Scientist: The target is the His-Xaa-Ser system protein HxsD from Enterobacterales: MFIKTIEKTNHSELVVRNSLYWMSAYTRWQLGADDNDWIVSFESFDDTIKFEFERRLNDYKLREAHQSHTGHIRASIISTVLRSIDARLTE

The starting nanobody, numbered sequentially along its chain, is: EVQLVESGGGLVQPGGSLTLSCAASGFTFSSYNMAWYRQAPGKKRELVAYIYVNGNTAYMKSVKGRFTISRDNAKNSVYLQMNSLRAEDTAVYYCAATRTGSPSSYWGQGTLVTVSS

Here is the predicted structure of the unmutated complex.
Amino acid sequence: MFIKTIEKTNHSELVVRNSLYWMSAYTRWQLGADDNDWIVSFESFDDTIKFEFERRLNDYKLREAHQSHTGHIRASIISTVLRSIDARLTE
Amino acid sequence: EVQLVESGGGLVQPGGSLTLSCAASGFTFSSYNMAWYRQAPGKKRELVAYIYVNGNTAYMKSVKGRFTISRDNAKNSVYLQMNSLRAEDTAVYYCAATRTGSPSSYWGQGTLVTVSS
Repeated sequence: MFIKTIEKTNHSELVVRNSLYWMSAYTRWQLGADDNDWIVSFESFDDTIKFEFERRLNDYKLREAHQSHTGHIRASIISTVLRSIDARLTE
Repeated sequence: EVQLVESGGGLVQPGGSLTLSCAASGFTFSSYNMAWYRQAPGKKRELVAYIYVNGNTAYMKSVKGRFTISRDNAKNSVYLQMNSLRAEDTAVYYCAATRTGSPSSYWGQGTLVTVSS
């Protein structure tokens, strides 16, 4: 297999695992890690696999960033709705 | 106490072969992925070879076909067979024990490999 390393500071485990779930259609893969990096092993790693993996990494990273910004507000709205009705959230 | 002790480094001619060994103690060896890293002077440490708990192996592109990582869970040991050595393979080689989702890895102190023309 071929090694691809991804900095943990740039991508969370969830982002990497969600991206890899869809890569099973193209190649076998296996996830590992060290202190600083995710270590992904691919059976095949051509330009198509690279493009699809990078695209999904970017997509899931953006989704995660959006959820992080709104997660506290969503939790606050649920709590406020249960106790009062003046909570609001518009994103 | 966790220990990883590398051995087998030395001076070798280009085209030569060398086997590195790493003896592990103080943790459940069979539950860890194992790796060899190297660091040449003035360069960043790089992952050379990786072996999973299930025995699957992966390599950096420049060493694939020349280097072979293996493990012996009965001896708590991981090995790196290095063939067709080149000057650019000169580095300090480090053994590491890693686990997906673990915040910490275990590292050896390194063994020097010098490939001189």

All structures and binding effects here are predictions, and none of these binders has been made or tested.

What happens when the nanobody takes tyrosine 52 to methionine and alanine 58 to arginine?

Colleague: That mutant is predicted to bind far worse than the start. In the binder's CDR2, Tyr52 packs against target Gln30, Leu31 and Ser41, hydrogen bonding to Ser41 and the Gln30 backbone. Binder Ala58 rests against target Met1 and Ile3. Methionine lacks the ring and hydroxyl, and arginine may be too bulky, but the mutant has no reliable binding geometry to confirm this.

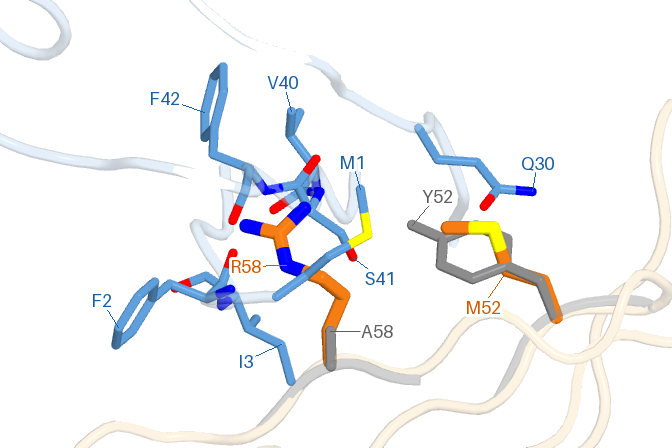
Tyrosine 52 to methionine and alanine 58 to arginine are overlaid on the earlier pose, with old side chains gray, new ones orange and target residues, including Met1, Ile3, Gln30 and Ser41, blue. In every panel, a dashed line is a polar contact in that particular model; a bond that most other predictions lack is treated as absent in the text.

Scientist: What about tyrosine 50 to tryptophan with tyrosine 52 to arginine?

Colleague: Predicted affinity falls sharply. Binder Tyr50, also in CDR2, lies against target Gly32 and Ile39 and hydrogen bonds to the Ala33 backbone. The new contacts are uncertain, but a larger ring and a flexible cation may fit these target strands poorly.

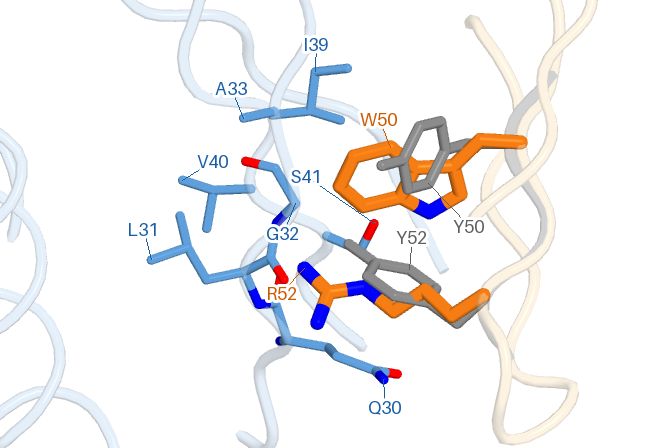
Tyrosine 50 to tryptophan and tyrosine 52 to arginine are overlaid on the earlier pose near target Gln30, Gly32 and Ile39.

Scientist: And tyrosine 52 to valine with threonine 100 to arginine?

Colleague: It ranks far lower. Thr100, in the binder's CDR3, hydrogen bonds to the backbone of target Leu31. Valine probably cannot span the surface tyrosine covers, though arginine could also contribute, and neither can be placed confidently.

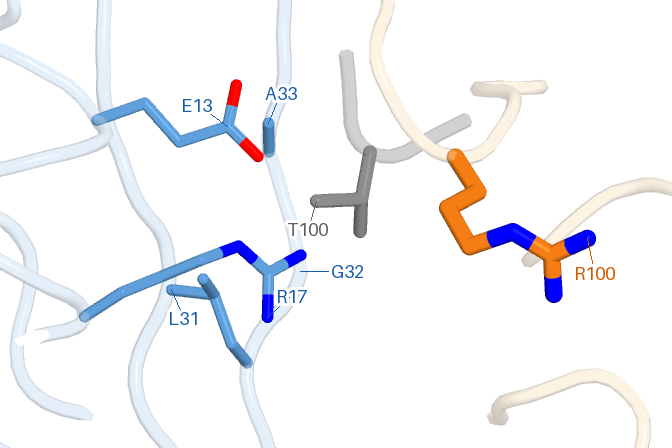
Threonine 100 to arginine is overlaid on the earlier pose near target Glu13, Arg17 and Leu31.

Scientist: How does tyrosine 50 to histidine fare with threonine 98 to arginine?

Colleague: The predicted effect is strongly negative. Binder Thr98, in CDR3, hydrogen bonds to the target's Ala33 backbone and touches Asp34. Histidine may be too short to reproduce tyrosine's bond to Ala33, and arginine needs more room than threonine, but their actual contacts are unresolved.

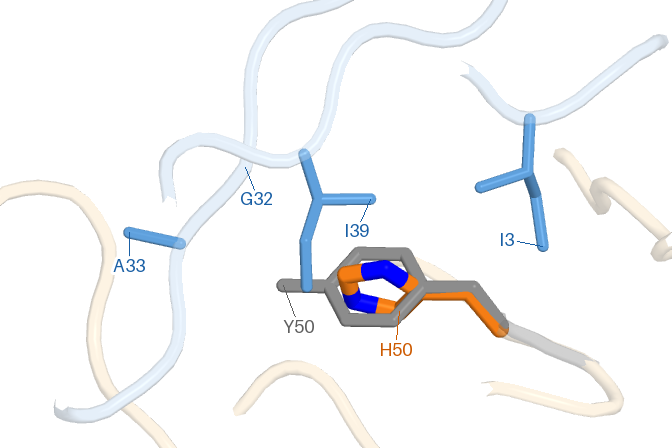
Tyrosine 50 to histidine is overlaid on the earlier pose near target Gly32, Ala33 and Ile39.

Scientist: What of tyrosine 52 to phenylalanine and threonine 98 to isoleucine?

Colleague: This mutant is predicted to bind worse. Both mutations remove a hydroxyl, at positions that hydrogen bond to target Gln30, Ser41 and Ala33. Keeping the aromatic ring might preserve some packing, although no dependable structure shows it.

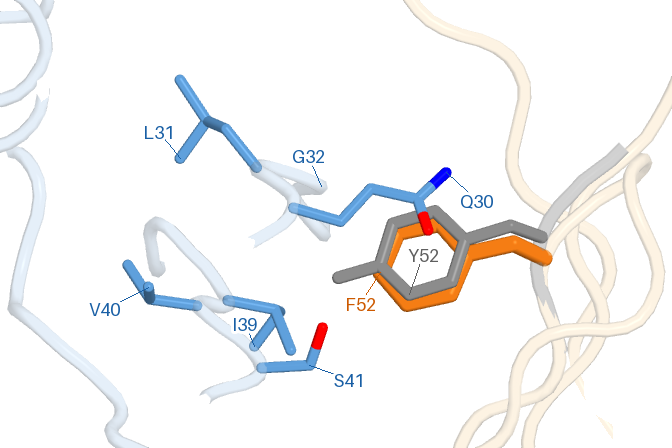
Tyrosine 52 to phenylalanine is shown with target Gln30, Leu31 and Ser41.

Scientist: Suppose tyrosine 52 to lysine comes with proline 103 to arginine?

Colleague: Predicted affinity drops steeply. Binder Pro103, in CDR3, only grazes target Asp35, so the lost tyrosine contacts are the more obvious suspect. Replacing proline could also loosen the loop, and the bound arrangement is unclear.

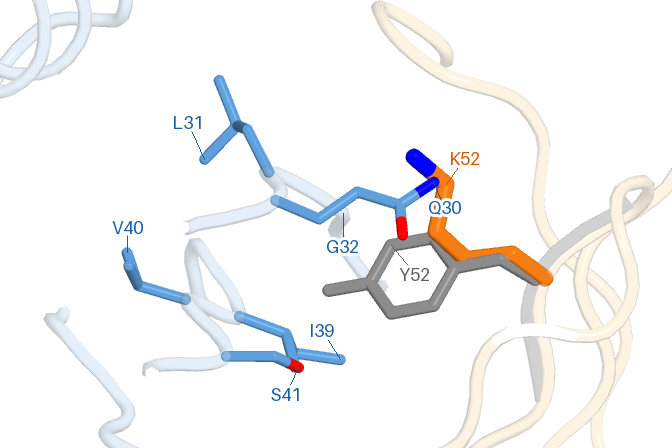
Tyrosine 52 to lysine is overlaid on the earlier pose near target Gln30, Leu31 and Ser41.

Scientist: And asparagine 54 to serine with arginine 99 to tryptophan?

Colleague: The pair is predicted to be very harmful. Binder Asn54 in CDR2 hardly reaches target Gln30, and binder Arg99 in CDR3 just brushes target Ala33. With no trustworthy placement of the mutant, these marginal contacts don't explain the loss.

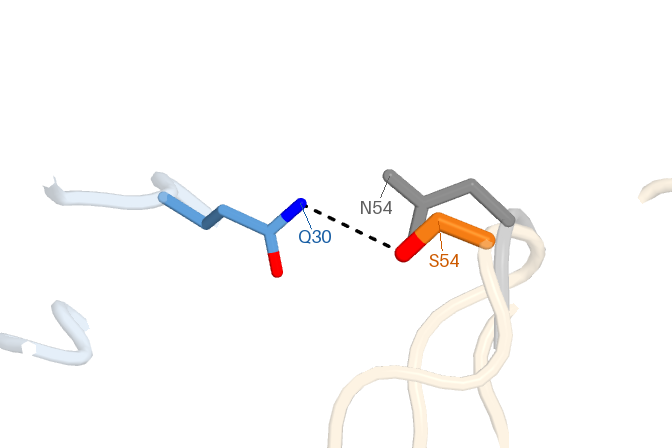
Asparagine 54 to serine is shown beside target Gln30.

Scientist: What do tyrosine 59 to lysine and arginine 99 to methionine do?

Colleague: The mutant ranks lower. Binder Tyr59, in CDR2, pairs its backbone with those of target Met1 and Ile3. Lysine could in principle keep those hydrogen bonds, so any effect there may be indirect. Neither new residue's contacts are established.

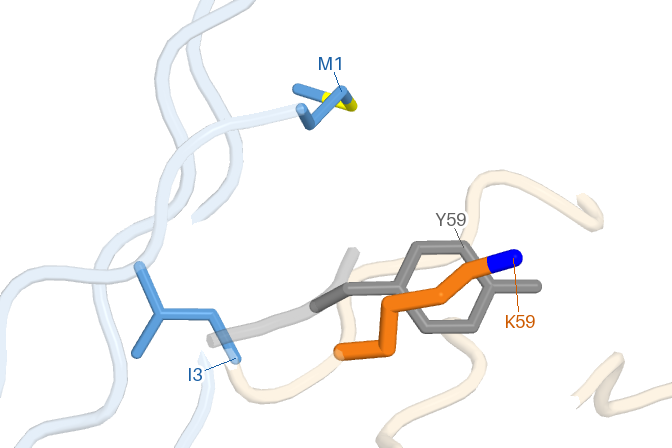
Tyrosine 59 to lysine is shown with target Met1 and Ile3.

Scientist: How about tyrosine 52 to lysine with threonine 57 to proline?

Colleague: Predicted affinity falls. Binder Thr57, in CDR2, shares a backbone hydrogen bond with target Met1. The mutant's geometry is uncertain, but the loss is smaller than when Lys52 comes with Arg103, so the accompanying mutation seems to matter.

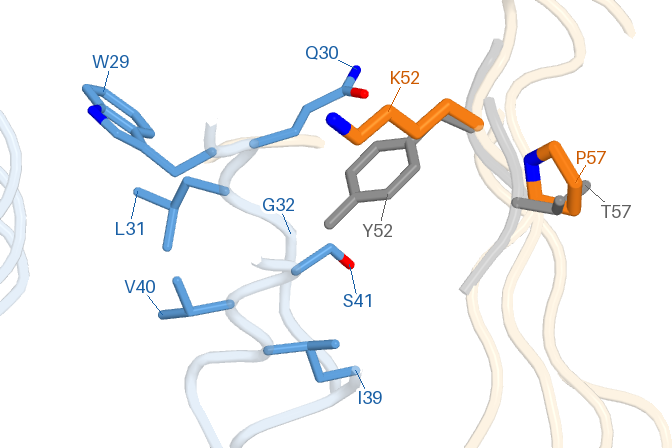
Tyrosine 52 to lysine and threonine 57 to proline are overlaid on the earlier pose near target Gln30, Ile39 and Ser41.

Scientist: And tyrosine 52 to leucine plus asparagine 56 to leucine?

Colleague: That is predicted to bind much worse. Binder Asn56, in CDR2, joins Tyr52 in hydrogen bonding to target Gln30. Where the leucines would settle is unknown, but their side chains cannot make such bonds, which may account for the loss.

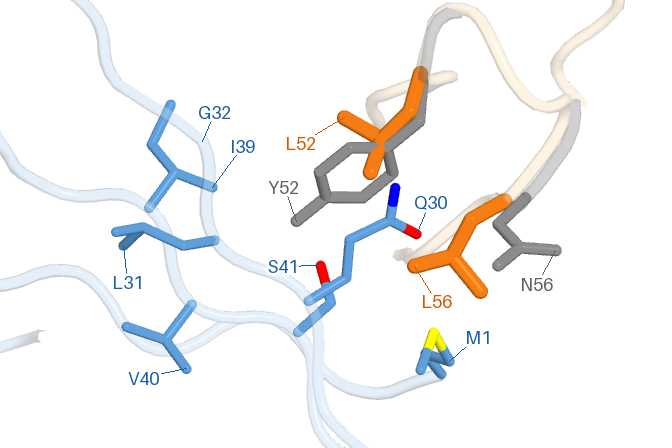
Tyrosine 52 to leucine and asparagine 56 to leucine are overlaid on the earlier pose near target Met1, Gln30 and Ser41.

Scientist: What comes of tyrosine 52 to aspartate with alanine 58 to serine?

Colleague: It ranks much lower. No convincing complex emerges, but a short, charged aspartate seems a poor substitute for a ring against target Leu31. Serine also brings polarity to a position facing the target's hydrophobic Met1 and Ile3.

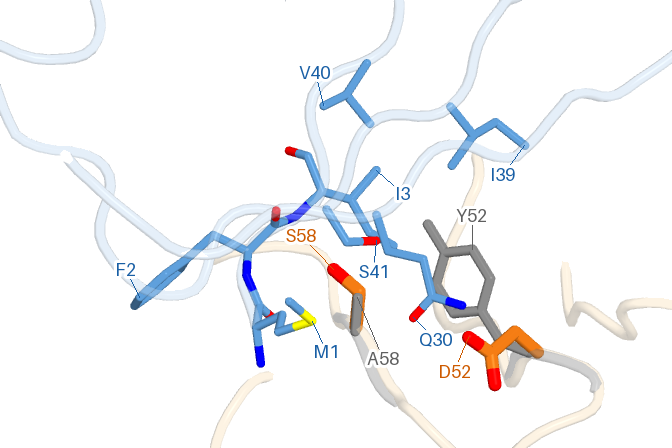
Tyrosine 52 to aspartate and alanine 58 to serine are overlaid on the earlier pose near target Met1, Ile3 and Gln30.

Scientist: What about threonine 98 to isoleucine and serine 105 to alanine?

Colleague: The predicted effect is large and negative. Binder Ser105, in CDR3, hydrogen bonds to target Asp35 through both backbone and side chain. Alanine has no hydroxyl to offer that carboxylate, a plausible cost, though the new contacts are undetermined and Ile98 may share responsibility.

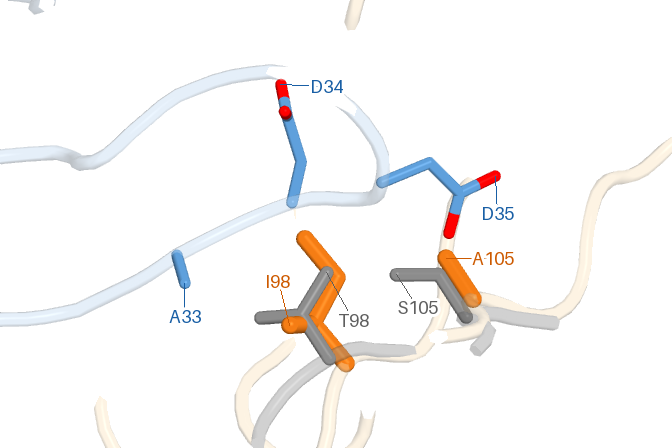
Threonine 98 to isoleucine and serine 105 to alanine are shown with target Ala33, Asp34 and Asp35.

Scientist: And alanine 58 to phenylalanine with arginine 99 to isoleucine?

Colleague: Predicted affinity falls a long way. Binder Arg99 has little contact to lose, whereas a ring replacing Ala58 could crowd target Met1 and Ile3 and disturb the neighbouring backbone pairing. That is inferred from the starting structure alone.

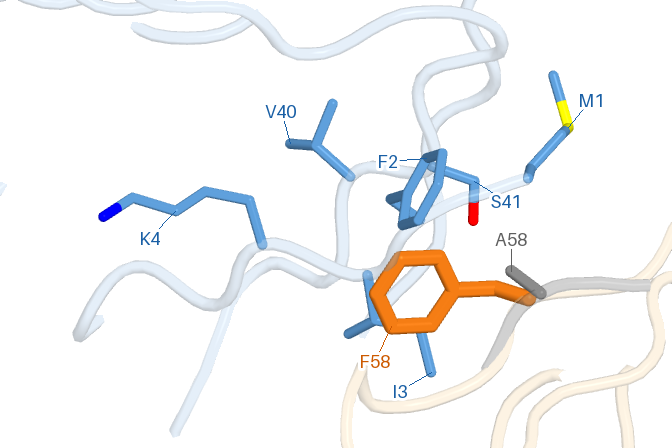
Alanine 58 to phenylalanine is overlaid on the earlier pose near target Met1, Phe2 and Ile3.

Scientist: How do tyrosine 52 to isoleucine and threonine 57 to phenylalanine compare?

Colleague: Together they rank far lower. Binder position 57 holds target Met1 through its backbone, which phenylalanine might still do. Isoleucine cannot replace tyrosine's bonds to target Gln30 and Ser41, a likelier cause, though the mutant cannot be positioned reliably.

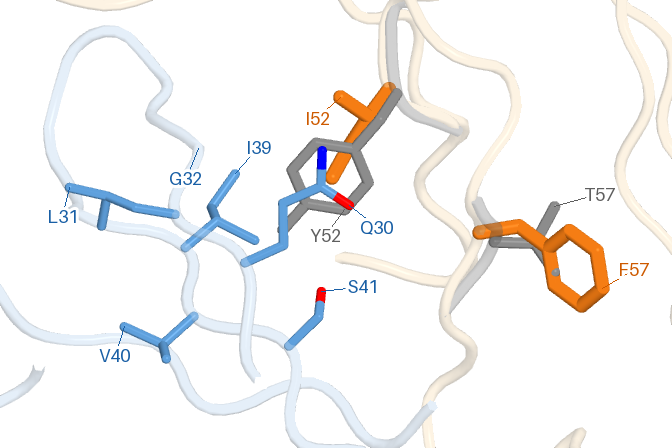
Tyrosine 52 to isoleucine and threonine 57 to phenylalanine are overlaid on the earlier pose near target Gln30, Leu31 and Ser41.

Scientist: What happens with threonine 100 to isoleucine and serine 105 to arginine?

Colleague: The mutant is predicted to bind far worse. It gives up the hydroxyls that bond to target Leu31 and Asp35, with no clear replacement contacts. Arginine complements aspartate in charge but may be too long for serine's place.

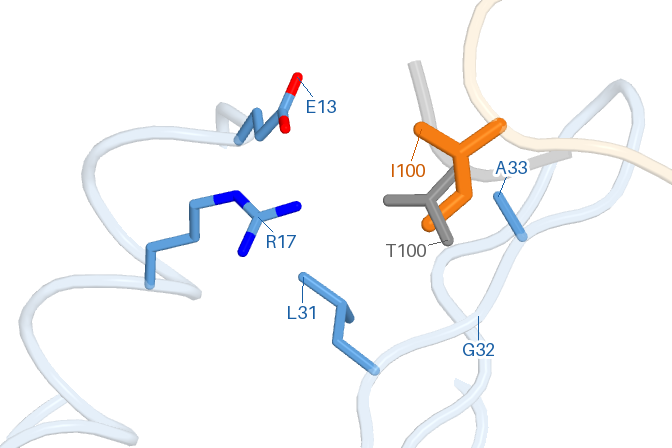
Threonine 100 to isoleucine is shown with target Arg17, Leu31 and Gly32.

Scientist: And serine 104 to arginine with serine 105 to tryptophan?

Colleague: They are predicted to be strongly harmful, so the start remains the best design so far. Binder Ser104 only skims target Asp35, while Ser105 bonds to it. Two bulky residues may obstruct that target loop, although their placement is unsettled.

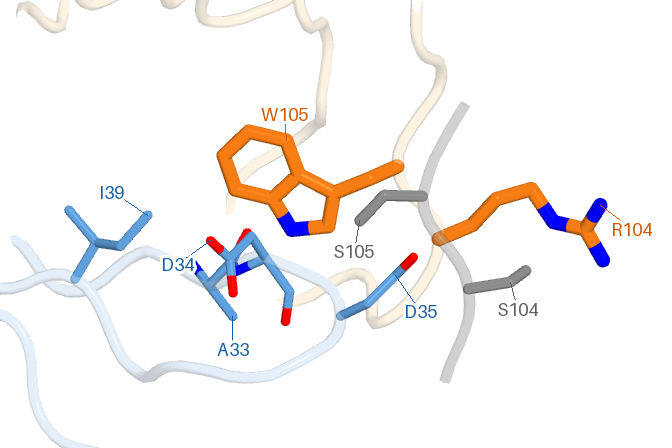
Serine 104 to arginine and serine 105 to tryptophan are shown with target Asp34 and Asp35.

Scientist: What about threonine 57 to proline with threonine 100 to leucine?

Colleague: Predicted affinity rises, and both mutations carry forward into the best design so far. Binder Pro57 keeps the backbone bond to target Met1 and may stiffen that segment. Binder Leu100 trades threonine's hydrogen bond for packing against target Leu31, Gly32 and Trp38, a patch that plausibly suits a hydrophobic side chain.

Elsewhere, binder Tyr52 gains a hydrogen bond to the target's Ile39 backbone, and binder framework Met60 now meets target Ile3. Neither mutation appears alone, so the credit cannot be divided.

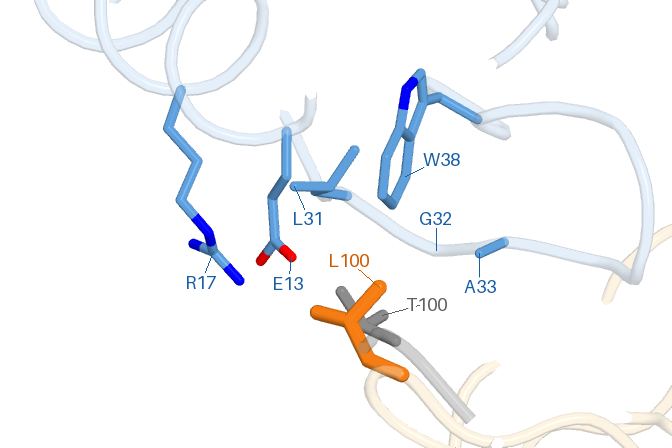
Threonine 100 to leucine is shown with target Leu31, Gly32 and Trp38.

Scientist: On that design, what do valine 53 to serine and threonine 98 to asparagine do?

Colleague: The mutant ranks higher, and both mutations are kept. Binder position 53, in CDR2, has no persistent target contact before or after. Binder Asn98 rests against target Ala33, giving up threonine's hydrogen bond there and its contact with Asp34. These contacts don't explain the gain.

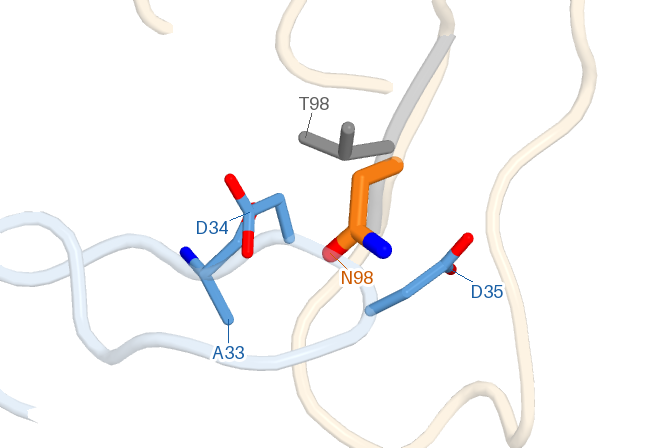
Threonine 98 to asparagine is shown with target Ala33, Asp34 and Asp35.

Scientist: Which design is best overall?

Colleague: The one carrying Ser53, Pro57, Asn98 and Leu100 ranks far above the start, with moderate confidence in its predicted interface. Its sequence is: EVQLVESGGGLVQPGGSLTLSCAASGFTFSSYNMAWYRQAPGKKRELVAYIYSNGNPAYMKSVKGRFTISRDNAKNSVYLQMNSLRAEDTAVYYCAANRLGSPSSYWGQGTLVTVSS

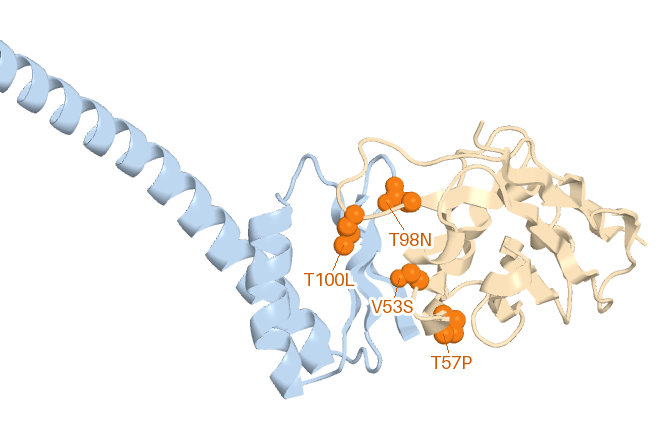
The final complex shows the target in pale blue and the binder in pale orange, with side chains that differ from the start as orange spheres.

Scientist: What does this target want from a binder?

Colleague: The predictions favor a CDR2 that lies along the target's strands. That means tyrosines at binder positions 50 and 52 for packing and hydrogen bonding, a polar Asn56 for target Gln30, and a small Ala58. Binder Pro57 and Tyr59 pair with the target's N-terminal backbone, while framework Leu47, Met60 and Lys64 pack against that same strand.

In CDR3, they favor Leu100 against target Leu31 and Gly32, alongside Pro57, and Asn98 at target Ala33, alongside Ser53. The target's acidic loop is met by hydrogen bond donors: binder Tyr37 for Asp34, and binder Ser105 and Trp107 for Asp35.

Because the mutations all come in pairs, single-position preferences are inferences. With that limit, the predictions argue against replacing binder Tyr50 or Tyr52, enlarging Ala58, or exchanging Ser105 for a bulky or nonpolar side chain.